# Shaping a nanobody around an RNF19B-like loop

A tyrosine sits beside a lysine in an otherwise acidic loop, offering a binder an aromatic ring surrounded by charges. The loop belongs to our target, an RNF19B-like E3 ubiquitin ligase from cypriniform fish, possibly just one domain of it.

Target sequence: MSETMKKFTPRDKGIKLVSKPNDFDKYDDEPDVLRAVLSCGHITDPETLTNCCQTQLDRGQTEFKCPVCEETWPYDEVRKLAKLTLDEKSSFEEKLGTNTVKNLVDFRVVSTFLPCRSNKH

Starting nanobody: EVQLVESGGGLVQAGGSLRLSCAASGRTFSIDTVGWFRQAPGKERTFVARILVAFNAKYYADSVKGRFTISRDNAKNTVYLQMNSLKPEDTAIYYCAADLKDNTEKEYDYWGQGTQVTVSS

This is the structural model for those sequences.
């Protein structure tokens, strides 16, 4: 249970696991390491996926996108394949909610051409 | 075609902090990965950290995880290594390395000349 780095085992269910090199990190190519196939077809590990998605949240995004092919990764896929811890899940879901509210405010200001009603609390 | 210059090394007491910089110039748009490595006297050069530019994904050697942070400033084409809680065993020459998008070899394309970090007890 003590983990300094998240990784897959054959016991990980509901994940397409392969013994192929990481498509996002060519230095992660050990032949006996299990890696996941994302819905976009790219092969990744839990740490890379966690970091990538955290960065997207920090930039205010409300969806997770592959930086290479632009396909959207559903949150259920991200949660499972990134092996998010309880703390990471709480942080991701809070940030998704915060970003969603912020985008709705920005959308109304830009899209309606009505007088601006910025809600700054 | 890419030049890398490290800076920020020096002498620091154990428990102290340093921030190393790796300034990239030349064809910087082609860079896929930037890594930090270190070499202690009489020892082989070892991996410290790397950042995957497109993913903003970060990897650390176990020996530095939780103490060191790699980051990137896109506007300045500069990668940083924030080193906290330094120990005498962190004493080494620190090298910055960059890998281009089209490199298929498992070796970084470009290396800096290194910056000395010395941690006194």
């Amino acid at each position: 249970m003590s983990e300094t780095m998240k990784k897959f085992t054959p016991r990980d269910k509901g994940i397409k696991l392969v013994s192929k090199p990481n498509d996002f990190d060519k230095y992660d190519d050990e032949p006996d390491v299990l890696r996941a196939v994302l819905s976009c077809g790219h092969i990744t590990d839990p740490e890379t996926l966690t970091n990538c998605c955290q960065t997207q949240l920090d930039r205010g995004q409300t969806e997770f996108k592959c930086p290479v092919c632009e396909e959207t990764w559903p949150y259920d896929e991200v949660r499972k394949l990134a092996k998010l811890t309880l703390d990471e899940k709480s942080s991701f879901e809070e940030k998704l909610g915060t970003n969603t509210v912020k985008n709705l405010v920005d959308f109304r200001v830009v899209s309606t051409f009505l007088p601006c009603r910025s809600n700054k609390h | 075609e890419v030049q890398l210059v490290e800076s920020g090394g020096g002498l620091v007491q154990a428990g102290g902090s340093l921030r190393l910089s790796c300034a990239a110039s030349g064809r910087t748009f082609s860079i896929d990965t930037v890594g930090w490595f270190r070499q202690a006297p009489g020892k082989e050069r070892t991996f410290v950290a790397r950042i995957l530019v497109a993913f903003n994904a970060k990897y650390y050697a176990d020996s530095v995880k939780g103490r060191f942070t790699i980051s990137r400033d896109n506007a300045k084409n500069t990668v940083y290594l924030q080193m906290n809680s330094l120990k005498p065993e962190d004493t080494a020459i620190y090298y910055c390395a960059a890998d281009l998008k089209d490199n298929t070899e498992k070796e970084y394309d470009y290396w800096g000349q290194g910056t000395q970090v010395t941690v006194s007890s």

Numbering runs sequentially along each chain, without an antibody scheme. The nanobody's CDR3 meets that tyrosine, Tyr27, while CDR2 reaches from the target's Asp25 to the helix bearing Thr48, Asn51 and Cys52.

All structures and outcomes here are computed predictions, not measurements. Each design mutates the running best, initially the starting nanobody, and is compared with it.

## 1. What do F55R and K106W do?

Result: A predicted loss, with no reliable binding pose. In CDR2, Phe55 normally nestles against the target's Phe24, Cys52, Pro67 and Val68, a greasy patch likely unsuited to arginine. In CDR3, tryptophan cannot replace Lys106's salt bridge to target Asp29.

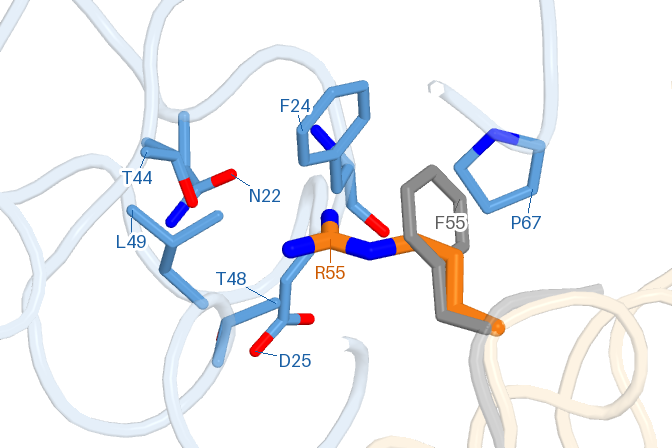
F55R overlaid on the earlier pose near Phe24 and Pro67, with the old side chain gray, the new orange and target residues blue. Only one of the repeated predictions is pictured each time, with dashes for its possible hydrogen bonds; the discussion ignores those that don't recur across predictions.

## 2. How do R50K and D99N fare?

Result: The design is inferior by the score, and its placement is uncertain. Lysine keeps the charge but may miss Arg50's salt bridge to target Asp25. Neutral asparagine gives up Asp99's bridge to target Lys26.

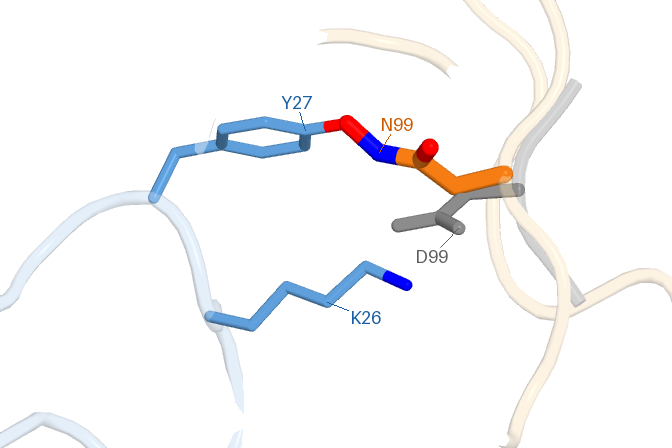
D99N beside target Lys26 and Tyr27.

## 3. What about R50S with F55L?

Result: The predicted effect is negative, and no dependable pose emerges. Serine cannot form a salt bridge with target Asp25, and leucine may cover less of the hydrophobic patch than Phe55.

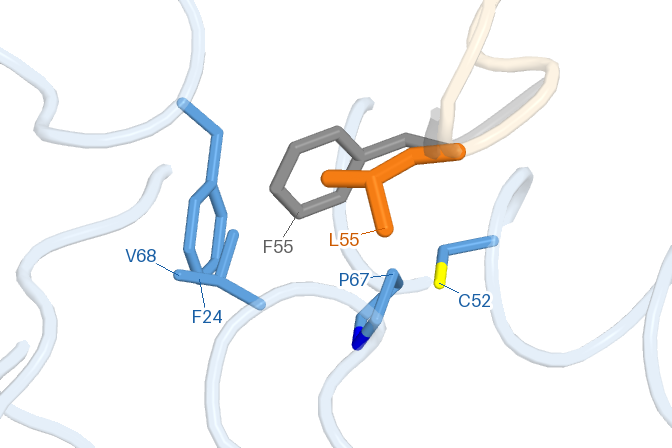
F55L overlaid on the earlier pose near target Phe24, Cys52, Pro67 and Val68.

## 4. What follows from N56V and D99W?

Result: A predicted loss, with the docking unresolved. Valine lacks the amide with which Asn56 hydrogen-bonds to target Thr55. Tryptophan puts uncharged bulk where Asp99 engages target Lys26 and Tyr27.

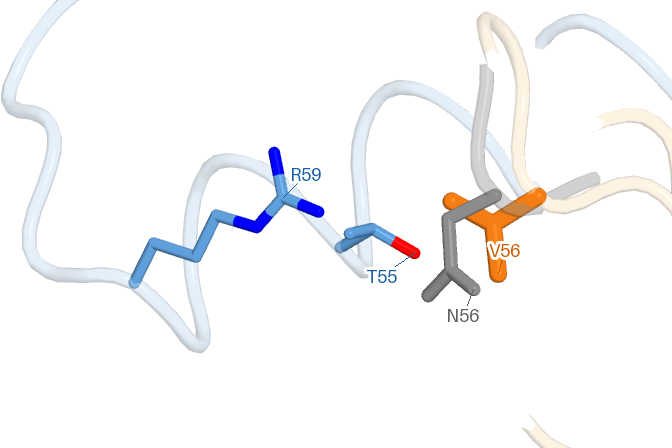
N56V beside target Thr55 and Arg59.

## 5. How does R50E pair with L52M?

Result: The pair is inferior by the score and has no trustworthy pose. Glutamate probably repels target Asp25, which Arg50 attracts. Methionine's effect, replacing a leucine resting on that same aspartate, cannot be separated out.

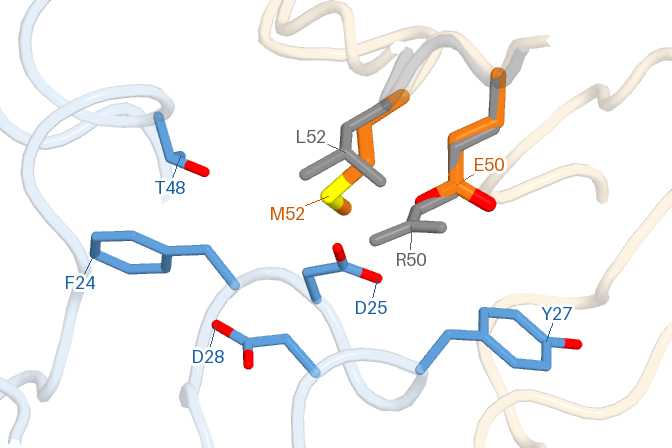
R50E and L52M overlaid on the earlier pose near target Asp25 and Tyr27.

## 6. What happens with R50S and Y108S?

Result: The predicted effect is negative, leaving the placement in doubt. Arg50 and Tyr108 both lean on target Tyr27, so two small serines plausibly strip away its support, along with the Asp25 salt bridge.

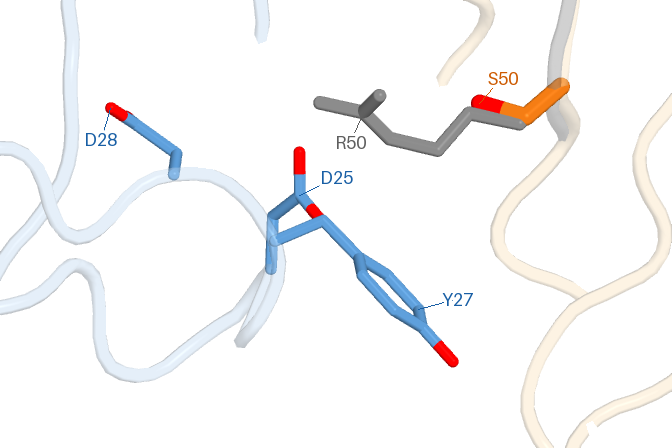
R50S overlaid on the earlier pose near target Asp25 and Tyr27.

## 7. What do L52I and A57I do?

Result: A predicted gain, making this the running best. Ile52 keeps leucine's contact with target Asp25. Ile57 retains alanine's contact with target Thr48 and also reaches Cys52, which Phe55 releases, so the larger hydrophobic group may fill space against the helix.

Elsewhere, the binder's Thr33 meets target Tyr27, and Leu100 replaces Glu105 in a backbone hydrogen bond to Lys26. Neither mutation can take sole credit.

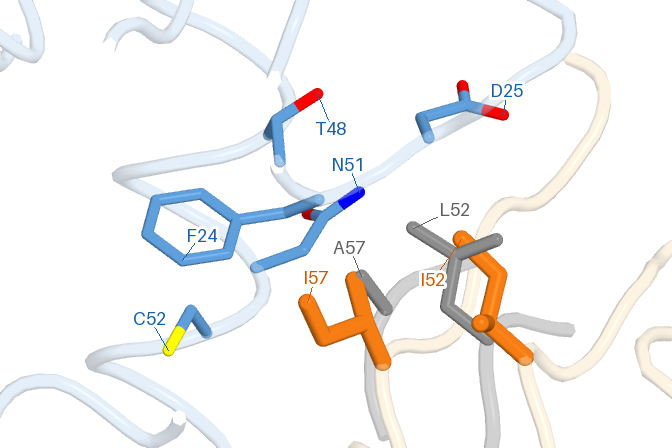
L52I and A57I near target Asp25, Thr48 and Cys52.

## 8. How do Y59W and K106L fare?

Result: The design is far inferior by the score, without a credible pose. Tryptophan lacks the hydroxyl of Tyr59, which hydrogen-bonds to target Asp25 and Thr48. Leucine removes the charge facing target Asp29.

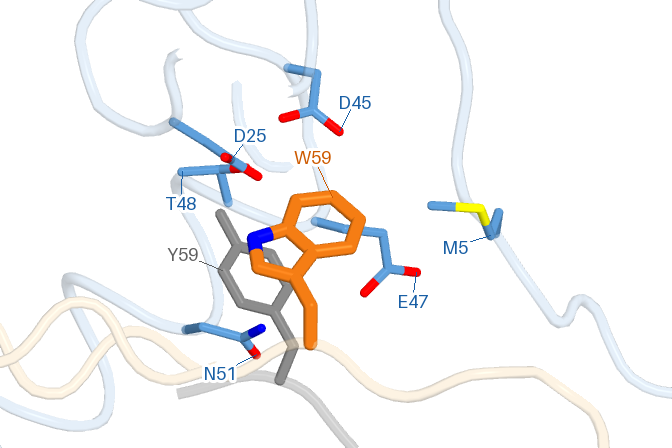
Y59W near target Asp25, Glu47 and Thr48.

## 9. What about T33L with K58H?

Result: The predicted effect is negative. In CDR1, Leu33 keeps the contact with target Tyr27 and adds Lys26, while His58 preserves the backbone hydrogen bond to target Asn51. These contacts do not explain the loss.

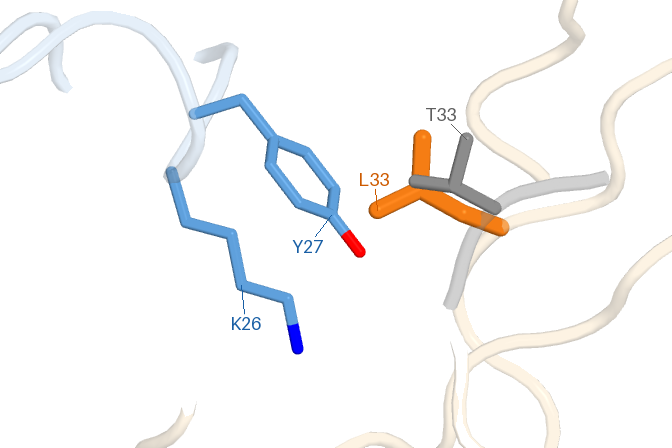
T33L beside target Lys26 and Tyr27.

## 10. What follows from I57N and E105Q?

Result: A predicted loss. Asn57 hydrogen-bonds to target Asn51 but lets go of Cys52, and Gln105 gains a backbone bond to target Lys26. The binder shifts, pulling Thr33 off Tyr27 and Phe55 off Val68. The new polar bonds apparently cannot offset the lost packing.

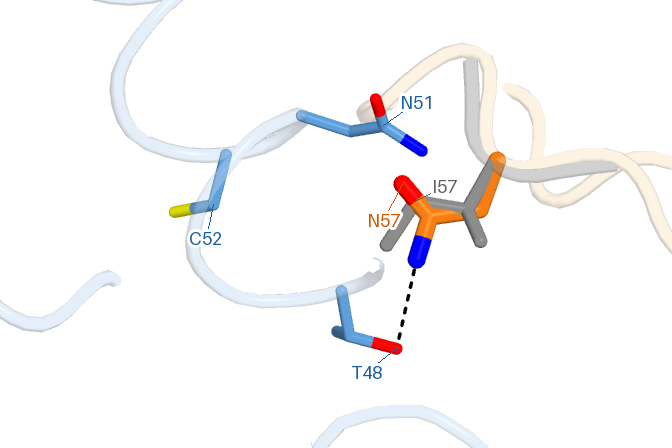
I57N near target Thr48, Asn51 and Cys52, with the old binder overlaid on the new pose.

## 11. How does K58E pair with Y59H?

Result: This design is inferior by the score. Glu58 loses the backbone bond to target Asn51. His59 still bonds to target Asp25 but drops tyrosine's contacts with Glu47 and Thr48, and Asn56 leaves target Thr55. CDR2 seems to loosen along the helix.

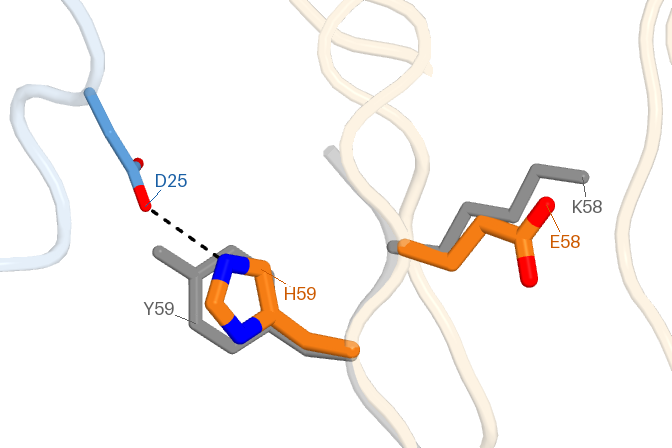
K58E and Y59H with target Asp25, the old binder overlaid on the new pose.

## 12. What happens with R50Y and E107M?

Result: A large predicted loss, with no settled pose. Glu107 only grazes target Tyr27, so the likelier cause is tyrosine's inability to replace Arg50's salt bridge to target Asp25.

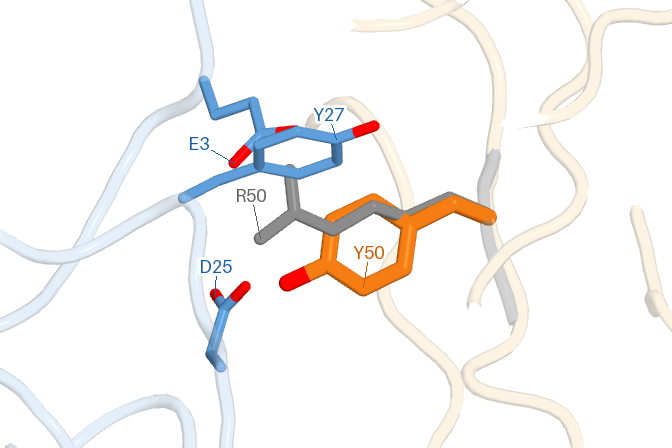
R50Y overlaid on the earlier pose near target Asp25 and Tyr27.

## 13. What do K58L and E105S do?

Result: The design is far superior by the score and becomes the running best. Contacts do not explain why. Leu58 keeps the backbone bond to target Asn51, and position 105 has no steady partner before or after. Removing a negative charge near an acidic loop might help, but that is conjecture.

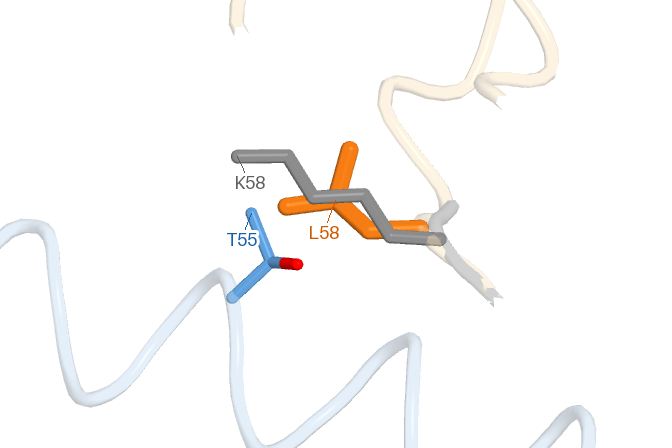
K58L near target Thr55.

## 14. How do T33I and N56G fare?

Result: The predicted effect is strongly negative. Ile33 adds target Lys26 to its Tyr27 contact, but Gly56 loses asparagine's backbone bond to target Thr55 and its contact with Arg59. The pose shifts and Phe55 leaves Phe24 and Val68, perhaps because glycine makes CDR2 too flexible.

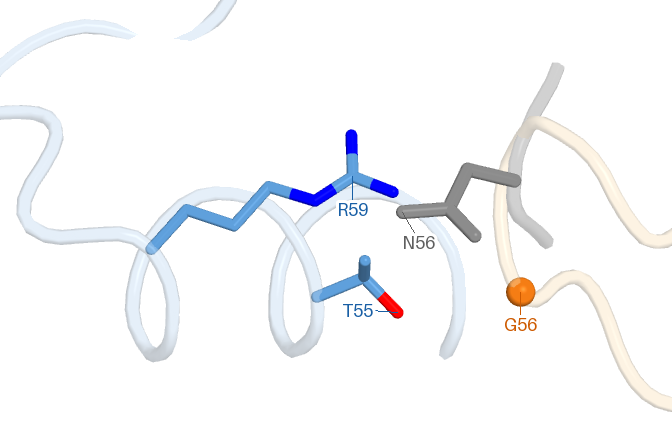
N56G near target Thr55 and Arg59.

## 15. What about F55Q with Y59A?

Result: A large predicted loss, with a shifted pose. Polar Gln55 keeps target Pro67 but loses Phe24 and Val68, while Ala59 gives up target Glu47 and Thr48. Removing both rings probably costs CDR2 two anchors.

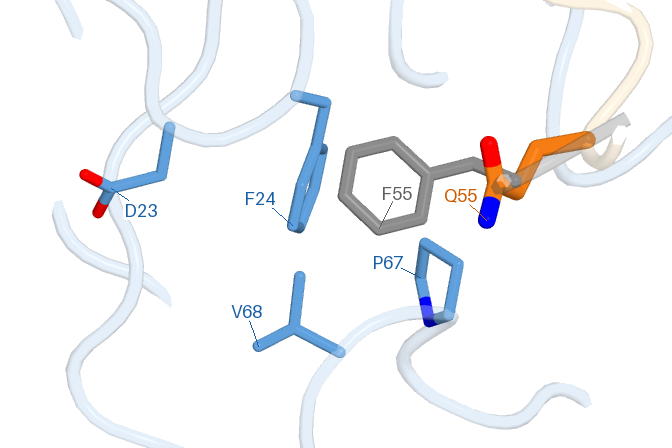
F55Q near target Phe24, Pro67 and Val68.

## 16. What follows from A54R and Y108F?

Result: The predicted effect is positive, so both mutations join the running best. Arg54 merely brushes target Val68, where alanine has no steady contact. Phe108 still rests on target Tyr27, suggesting the hydroxyl is dispensable. Such small contact changes leave the gain unexplained.

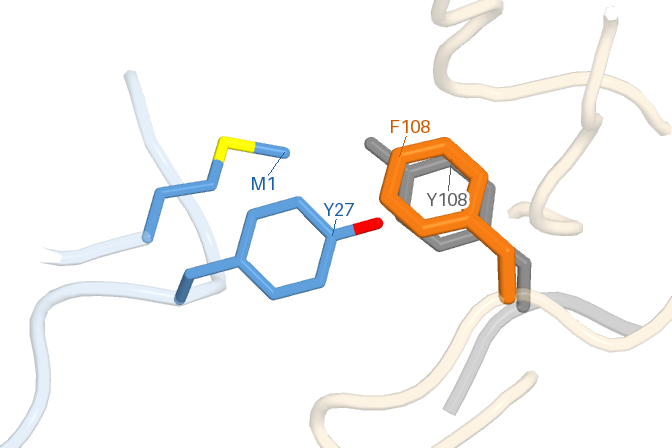
Y108F near target Met1 and Tyr27.

## 17. How does Y59R pair with S105L?

Result: The pair is far inferior by the score. Arg59 forms salt bridges with target Asp25, Asp28 and Asp45 and keeps the Thr48 hydrogen bond, while Leu105 skims target Lys26. But the binder moves, and Ile57 loses Asn51 and Cys52. The new charge pairs may draw CDR2 out of its seat.

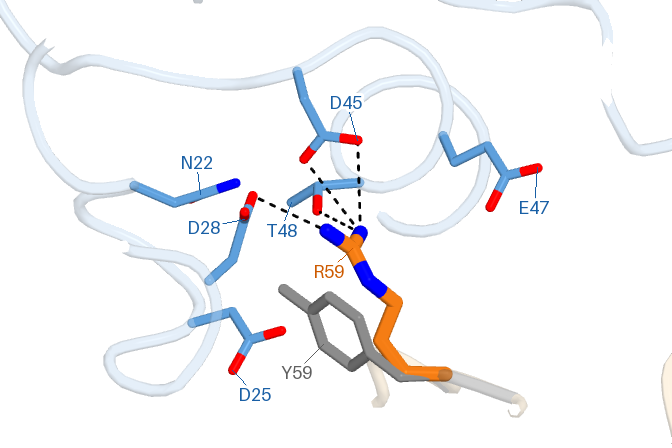
Y59R near target Asp25, Asp28 and Asp45, with the old binder overlaid on the new pose.

## 18. What happens with R50K and I57T?

Result: A large predicted loss, with no convincing pose. Lysine may again fail to reproduce arginine's hold on target Asp25. Threonine offers less hydrophobic surface where Ile57 meets target Phe24, Asn51 and Cys52.

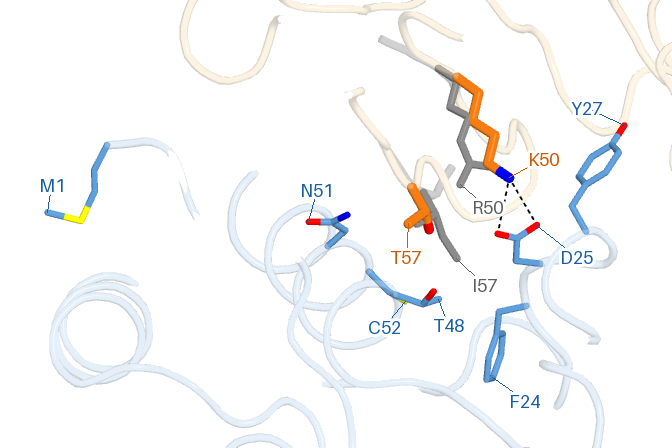
R50K and I57T near target Phe24, Asp25, Asn51 and Cys52.

## What this target wants

Design 16 is the overall best, carrying L52I, A54R, A57I, K58L, E105S and Y108F. It is far superior to the start by the score, with a confidently predicted interface.

Final sequence: EVQLVESGGGLVQAGGSLRLSCAASGRTFSIDTVGWFRQAPGKERTFVARIIVRFNILYYADSVKGRFTISRDNAKNTVYLQMNSLKPEDTAIYYCAADLKDNTSKEFDYWGQGTQVTVSS

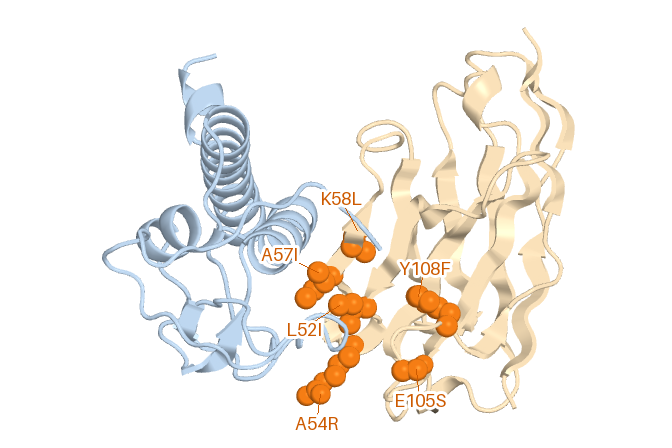
The final complex, target pale blue and binder pale orange, with mutated side chains as orange spheres.

Along the target's charged loop, the predictions favor matching charges: the binder's Arg50 for Asp25, Asp99 for Lys26, and Lys106 for Asp29 and Glu30. Target Tyr27 is cradled by Thr33, Asp99, Lys106 and the ring of Phe108.

Toward the helix, they favor hydrophobic Phe55 and Ile57 against the target's Phe24 patch, and Tyr59 hydrogen-bonding to target Thr48. Asn56 and Leu58 add backbone bonds to target Thr55 and Asn51.

Since every mutation comes paired, individual roles remain inferences. Still, the predictions argue against replacing Arg50, even with lysine, placing polar side chains at binder positions 55 or 57, enlarging Thr33, or trading Tyr59 for extra salt bridges.